Interviewer: The target is a bacterial ribonuclease HI family protein: MTQALKIFCDGGARGNPGPAAIGFVIYNQQGELIHRQGIAIGKATNNVAEYQGVIHSLKWLKQNYLNKYKPTMINFNLDSKLVVNQLSGLFKIKKPHLQKLVLLIKQLERELVVPVTYCYIPREKNYLADQLLNQALDQLMS

The starting nanobody, numbered sequentially along its chain: QVQLVETGGGLVQPGGSLRLSCTASGFTISTTDMTWYRQAPGKQRELVAVILVDGFRFNYTDSVRGRFTISRDNTKNMVYLQMNSLKPEDTAVYYCNVYPLDSWGQGTQVTVSS

Here is the predicted structure of the unmutated complex.
């Protein structure tokens, strides 16, 4: 078993819905950088983009990290209390399209066979994920 | 024994300059994103500046943009904050840290007063 991972991720759109992107950055427990990436995801709402940030982070780990290492846990840091509470199982989700995204996330969690937790952080502490998504959106305009 | 020690604070008049230093020991900063934060009396600790692993991607909070410059020297395991055109609103204890971590050293006091 290797160390716990800290993931900061965010998603956003320019327009609601509009051109959207996600950003995520992964550190080990000592703060060493493992990976960071911004990805344009097409047209989406802000809420959809936030869930897509988690989805892309989990898929990246499954494909690129977990074939070599087995972390003790994965801790997501998100700046949406609603998304944190929904992914932690504290709030029910009424909108069908968001329910589908949460179900996908829970399926990915089961496939990783590593504990996953979700923690709220203030927006100012998630600025790197926000910067990554905005850089991805800016590159679309070039 | 991971440690970050901040130095270079002091009392300075408005419009003056200070250069803060952060010395890291027990780890190398070469693989980390480094930050400066500050905490004024009665306020929450706030991010001031970030410098990424590659040393060329950095950002500043709006209130200090154009006046403060973050830099790093990986060979000396040090991070710096050059603070110019200081204002009374910059009075705070300044802390350096590795971006994702929440453990804090003693910081260095900066006081801008006539």
């Amino acid at each position: 078993m290797t160390q716990a991972l800290k993931i900061f991720c965010d998603g956003g759109a320019r327009g609601n819905p509009g051109p959207a992107a996600i950003g995520f950055v992964i550190y080990n427990q000592q703060g060493e950088l493992i990976h960071r990436q911004g990805i344009a995801i097409g047209k989406a709402t802000n809420n959809v983009a936030e869930y897509q940030g988690v989805i892309h982070s989990l898929k990246w780990l499954k494909q690129n990290y977990l074939n070599k290492y087995k972390p003790t846990m994965i801790n997501f840091n998100l700046d949406s209390k609603l998304v944190v509470n929904q992914l932690s199982g504290l709030f029910k989700i009424k909108k069908p399209h968001l329910q589908k995204l949460v179900l996908l996330i829970k399926q990915l969690e089961r496939e990783l066979v590593v504990p996953v937790t979700y923690c709220y952080i203030p927006r100012e502490k998630n600025y790197l994920a926000d910067q990554l998504l905005n850089q991805a959106l800016d590159q679309l305009m070039s | 024994q991971v440690q970050l020690v901040e130095t270079g604070g002091g009392l300075v008049q408005p419009g003056g300059s200070l250069r803060l230093s952060c010395t890291a020991s027990g780890f190398t900063i070469s693989t980390t994103d480094m930050t400066w934060y500050r905490q004024a009396p009665g306020k929450q600790r706030e991010l001031v500046a970030v410098i990424l692993v590659d040393g060329f991607r950095f950002n500043y909070t709006d209130s200090v943009r154009g006046r403060f410059t973050i830099s790093r020297d990986n060979t000396k395991n040090m991070v710096y904050l050059q603070m110019n055109s200081l204002k009374p609103e910059d009075t705070a204890v300044y802390y350096c840290n590795v971006y994702p971590l929440d453990s804090w050293g003693q910081g260095t006091q900066v006081t801008v007063s006539s």

Designer: All structures and binding changes here are computed predictions, not measurements.

Interviewer: The nanobody's Val98, in CDR3, rests against the target's Gly31. Does V98T make a better or a worse binder?

Designer: A far worse one, by prediction. The model cannot place the mutant reliably. Threonine is about valine's size, so its polar hydroxyl may be the problem.

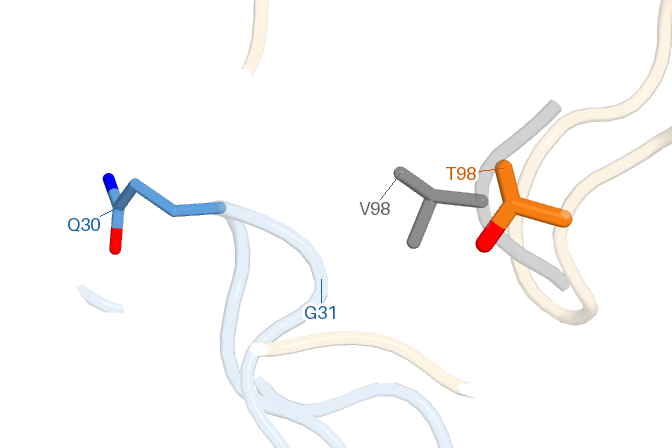
V98T near the target's Gln30 and Gly31, with the old side chain gray, the new one orange and target residues blue. Dashes in these pictures mark polar contacts in a single prediction; the text counts only contacts that most of the models share.

Interviewer: Asp33, in CDR1, hydrogen-bonds to the target's Tyr27 and forms a salt bridge with its Arg36. Would you expect D33I to help engagement?

Designer: No, it should hinder it severely. No dependable bound arrangement emerges, presumably because isoleucine offers neither charge nor hydrogen bonding.

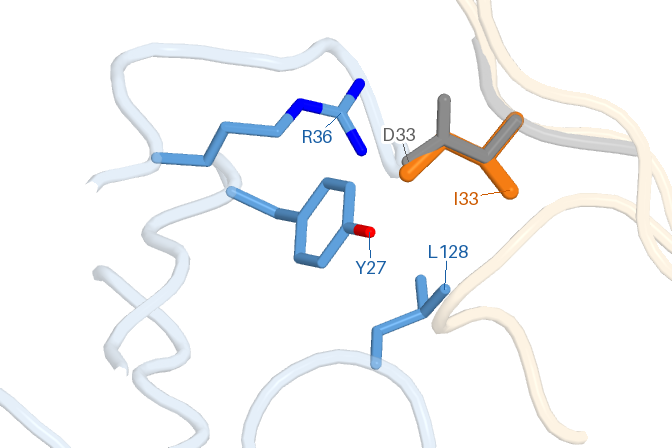
D33I laid onto the parent's pose, with the target's Tyr27, Arg36 and Leu128.

Interviewer: CDR3's Pro100 lies against the target's Phe8, Tyr27 and Gly31. Is P100K beneficial, detrimental or neutral?

Designer: Strongly detrimental in the prediction, leaving the complex uncertain. A long, positive lysine may fit poorly beside those aromatic rings and the target's nearby lysines.

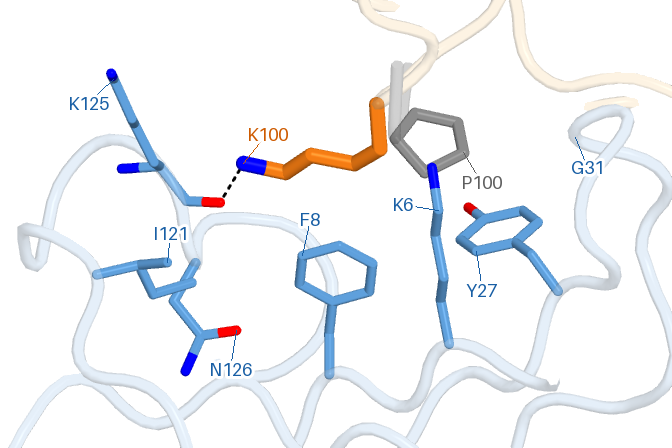
P100K with target residues including Lys6, Phe8, Tyr27 and Lys125.

Interviewer: Asp102, also in CDR3, only grazes the target's Lys125. Does D102G favour binding or disfavour it?

Designer: It is predicted to disfavour it heavily, with no trustworthy placement. So faint a contact doesn't explain that; perhaps glycine loosens the loop.

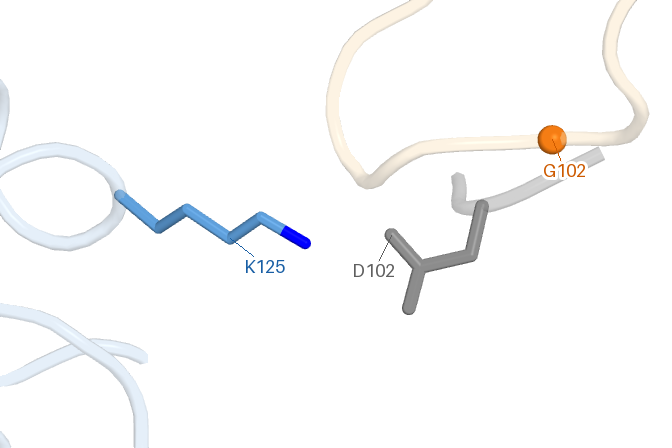
D102G laid onto the parent's pose, with the target's Lys125.

Interviewer: CDR3's Tyr99 contacts the target's Tyr27, Tyr127 and Leu128, and hydrogen-bonds to its Lys125 backbone. Is Y99G expected to enhance or reduce affinity?

Designer: Expected to reduce it greatly. The model finds no convincing complex, probably because glycine removes a ring that spans a target strand and helix.

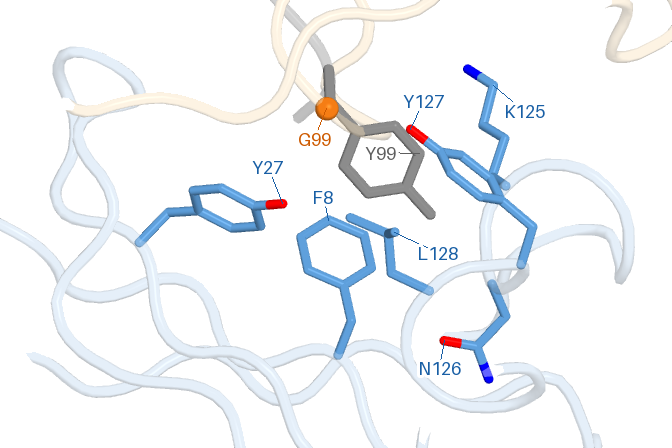
Y99G with target residues including Tyr27, Lys125, Tyr127 and Leu128.

Interviewer: Thr31, in CDR1, makes a backbone-to-backbone hydrogen bond with the target's Leu33. Better or worse with T31R?

Designer: Far better, by prediction. Arginine keeps that bond and lies along the target's Glu32, forming a salt bridge. A long, positive side chain seems to suit this acidic loop residue. This mutant becomes the parent.

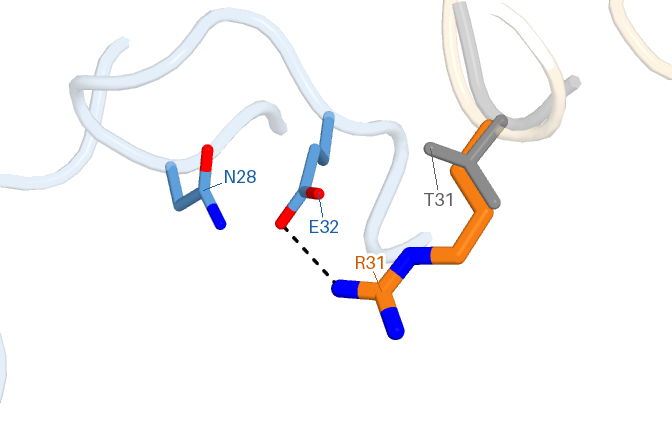
T31R with the target's Asn28 and Glu32.

Interviewer: Phe58, in CDR2, leans on the target's Tyr127, Leu128 and Gln131. Should F58L help engagement?

Designer: No, predicted engagement seems unaffected. Leucine merely brushes the target's Leu128, which suggests the ring's contacts are dispensable here. The parent keeps phenylalanine.

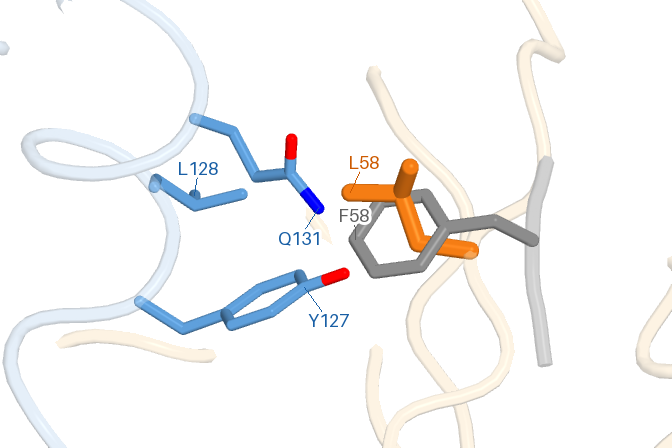
F58L with the target's Tyr127, Leu128 and Gln131.

Interviewer: CDR2's Leu52 sits against the target's Arg36 and Leu128. Which label fits L52Y: beneficial, detrimental or neutral?

Designer: Detrimental, the model says. Tyrosine keeps those contacts and hydrogen-bonds to the target's Gln131, while the nanobody's Phe58 loses touch with the target's Tyr127. The larger ring may crowd this spot, though the contacts leave the cause unclear.

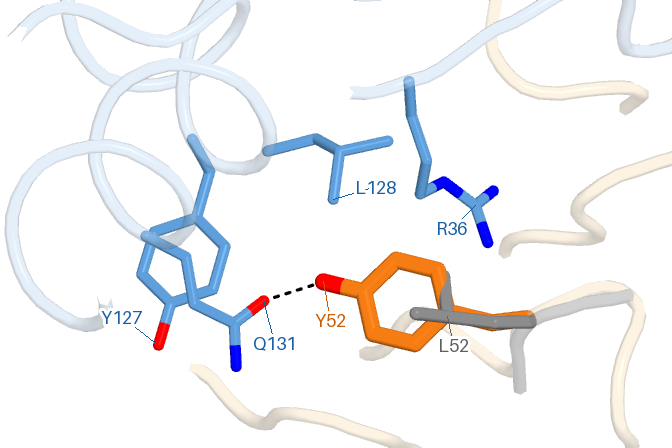
L52Y with the target's Arg36, Tyr127, Leu128 and Gln131.

Interviewer: Back to the nanobody's Asp33, paired with the target's Tyr27 and Arg36. Does D33V favour binding or disfavour it?

Designer: Disfavours it sharply in the prediction, and the binding mode is unresolved. Valine is smaller than isoleucine but equally nonpolar, pointing again to the lost polar interactions.

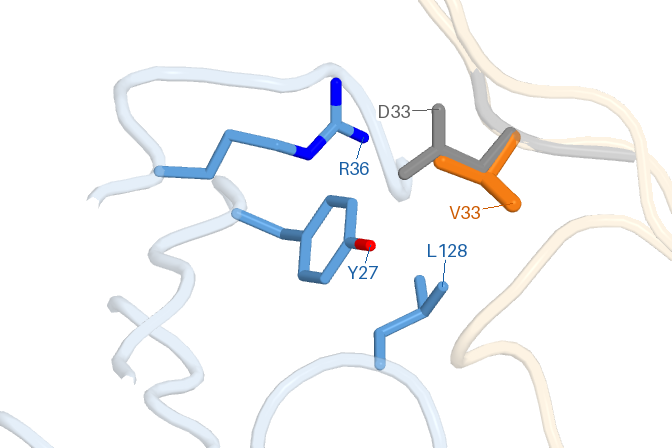
D33V laid onto the parent's pose, with the target's Tyr27, Arg36 and Leu128.

Interviewer: The parent's Pro100 touches the target's Phe8, Tyr27 and Gly31, and its backbone hydrogen-bonds to the target's Lys6. Is P100S affinity-enhancing or affinity-reducing?

Designer: Expected to be enhancing. Serine keeps those contacts except Gly31, and the nanobody's Phe58 comes away from the target's Tyr127. Those losses don't explain a gain. Perhaps a small residue fits where lysine cannot, while freeing the backbone from proline's constraint. P100S joins T31R in the parent.

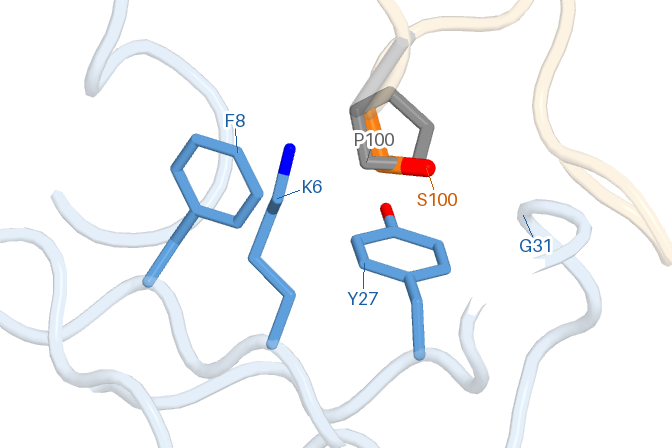
P100S with the target's Lys6, Phe8, Tyr27 and Gly31.

Interviewer: Asn59, in CDR2, contacts the target's Tyr127. Is the N59W mutant a better or a worse binder?

Designer: A worse one, as modelled. Tryptophan still meets Tyr127, but the nanobody's Arg57 now sits near the target's Arg36. The bulky ring may shift the loop and bring these repelling charges together.

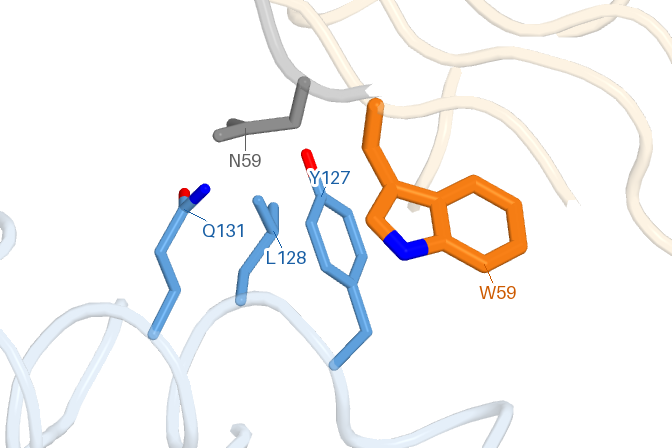
N59W with the target's Tyr127, Leu128 and Gln131.

Interviewer: The parent's Asp33 still pairs with the target's Tyr27 and Arg36, and also touches its Leu128. Would D33S help engagement?

Designer: No, it should hinder it badly, and the model settles on no clear complex. Serine is polar but short and uncharged. Taken with isoleucine and valine, that suggests the carboxylate itself matters.

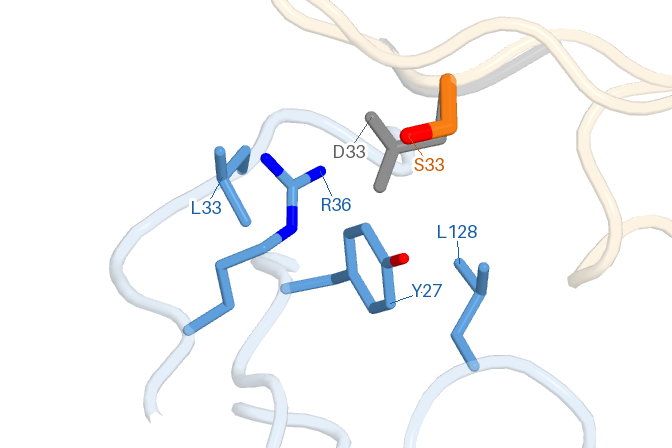
D33S laid onto the parent's pose, with the target's Tyr27, Leu33, Arg36 and Leu128.

Interviewer: In the current parent, CDR2's Phe58 has no consistent target contact. Is F58L beneficial, detrimental or neutral here?

Designer: Beneficial, by prediction. Leucine reaches the target's Tyr127. The nanobody's Val50 also gains contact with the target's Leu128, its Tyr60 meets the target's Glu124, and its Asn59 backbone hydrogen-bonds to Tyr127. Leucine seemingly lets this stretch settle against the helix. The same mutation was neutral before P100S, so context appears to matter. The parent is now T31R+F58L+P100S.

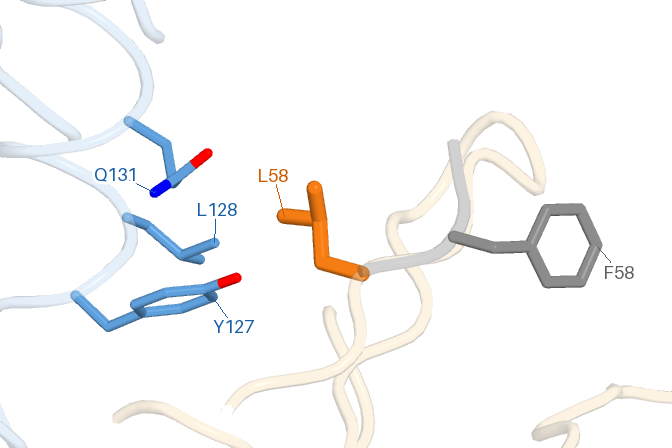
F58L in the serine-containing parent, with the target's Tyr127, Leu128 and Gln131.

Interviewer: CDR1's Thr32 rests on the target's Glu32. Does T32R favour binding or disfavour it?

Designer: Neither, the prediction suggests. Arginine touches the target's Gly31 and Glu32 and hydrogen-bonds to its Gln30 backbone. The cost of pinning down a flexible side chain may cancel those gains. Threonine stays.

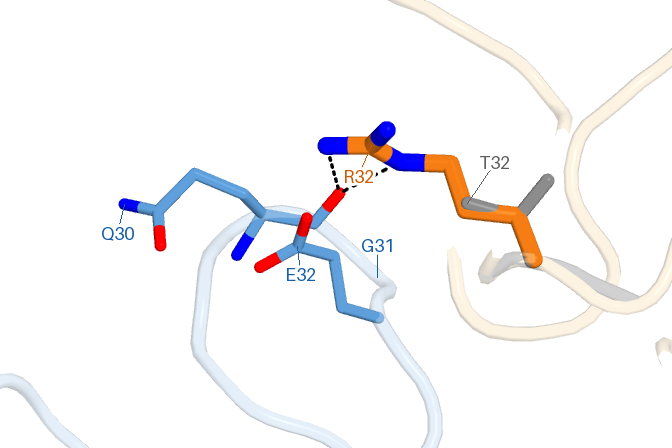
T32R with the target's Gln30, Gly31 and Glu32.

Interviewer: The parent's Leu58 lies against the target's Tyr127. Is L58I expected to enhance or reduce affinity?

Designer: Expected to reduce it. Isoleucine holds no lasting contact. The nanobody's Val50 also parts from the target's Leu128, its Leu52 from the target's Arg36, and its Asn59 loses the backbone bond to Tyr127. Branching closer to the backbone probably spoils the fit.

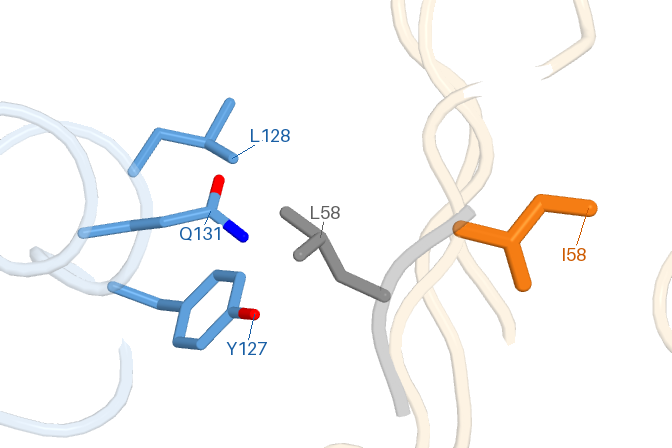
L58I with the target's Tyr127, Leu128 and Gln131.

Interviewer: Leu101, in CDR3, contacts the target's Gln30 and Gly31. Better or worse with L101I?

Designer: Neither; predicted binding stays comparable. Isoleucine only skims Gln30, so close packing here seems to add little. Leucine stays.

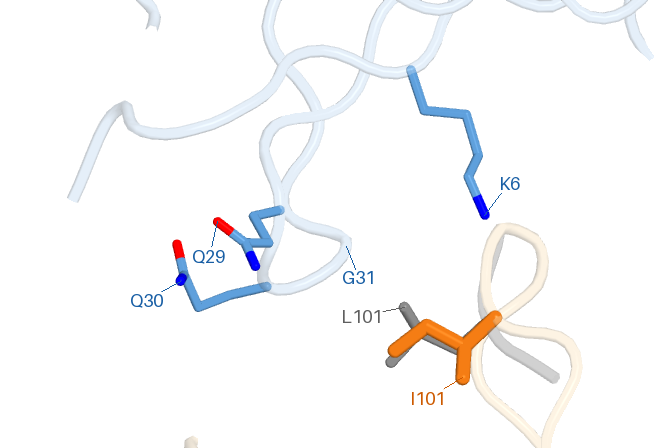
L101I with the target's Lys6, Gln29, Gln30 and Gly31.

Interviewer: Which design comes out best overall?

Designer: T31R+F58L+P100S, predicted to bind far better than the start, with a confidently modelled interface: QVQLVETGGGLVQPGGSLRLSCTASGFTISRTDMTWYRQAPGKQRELVAVILVDGFRLNYTDSVRGRFTISRDNTKNMVYLQMNSLKPEDTAVYYCNVYSLDSWGQGTQVTVSS

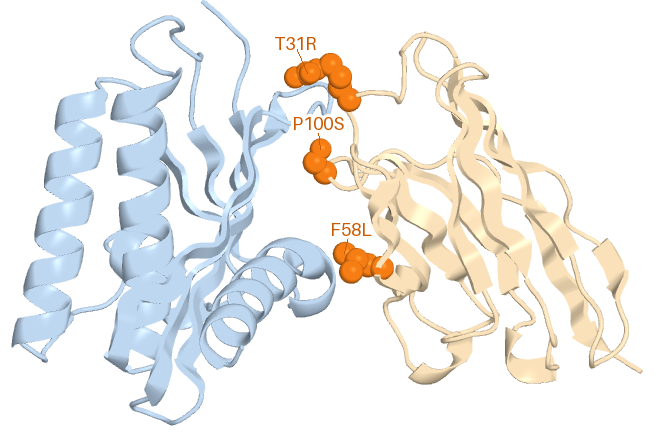
The final complex, with the target pale blue, the nanobody pale orange and the changed side chains as orange spheres.

Interviewer: What does this target want from a binder?

Designer: On the target's strands, the predictions favour aspartate at nanobody position 33, facing Tyr27 and Arg36, and a small serine at 100, beside Phe8 and Tyr27. The nanobody's Tyr99 links those strands to the helix. Along the target's loop, they favour valine at 98 against Gly31, and arginine at 31 against Glu32, although that salt bridge is not evident in the final model. Near the target's Tyr127 and Leu128, they favour leucine at 52 and, once serine occupies 100, leucine at 58.

They argue against removing the nanobody's charge at 33, glycine at 99 or 102, threonine at 98, lysine at 100, isoleucine at 58, and large rings at 52 or 59. Positions 32 and 101 tolerate the substitutions tried, and extra contacts alone do not guarantee better predicted binding.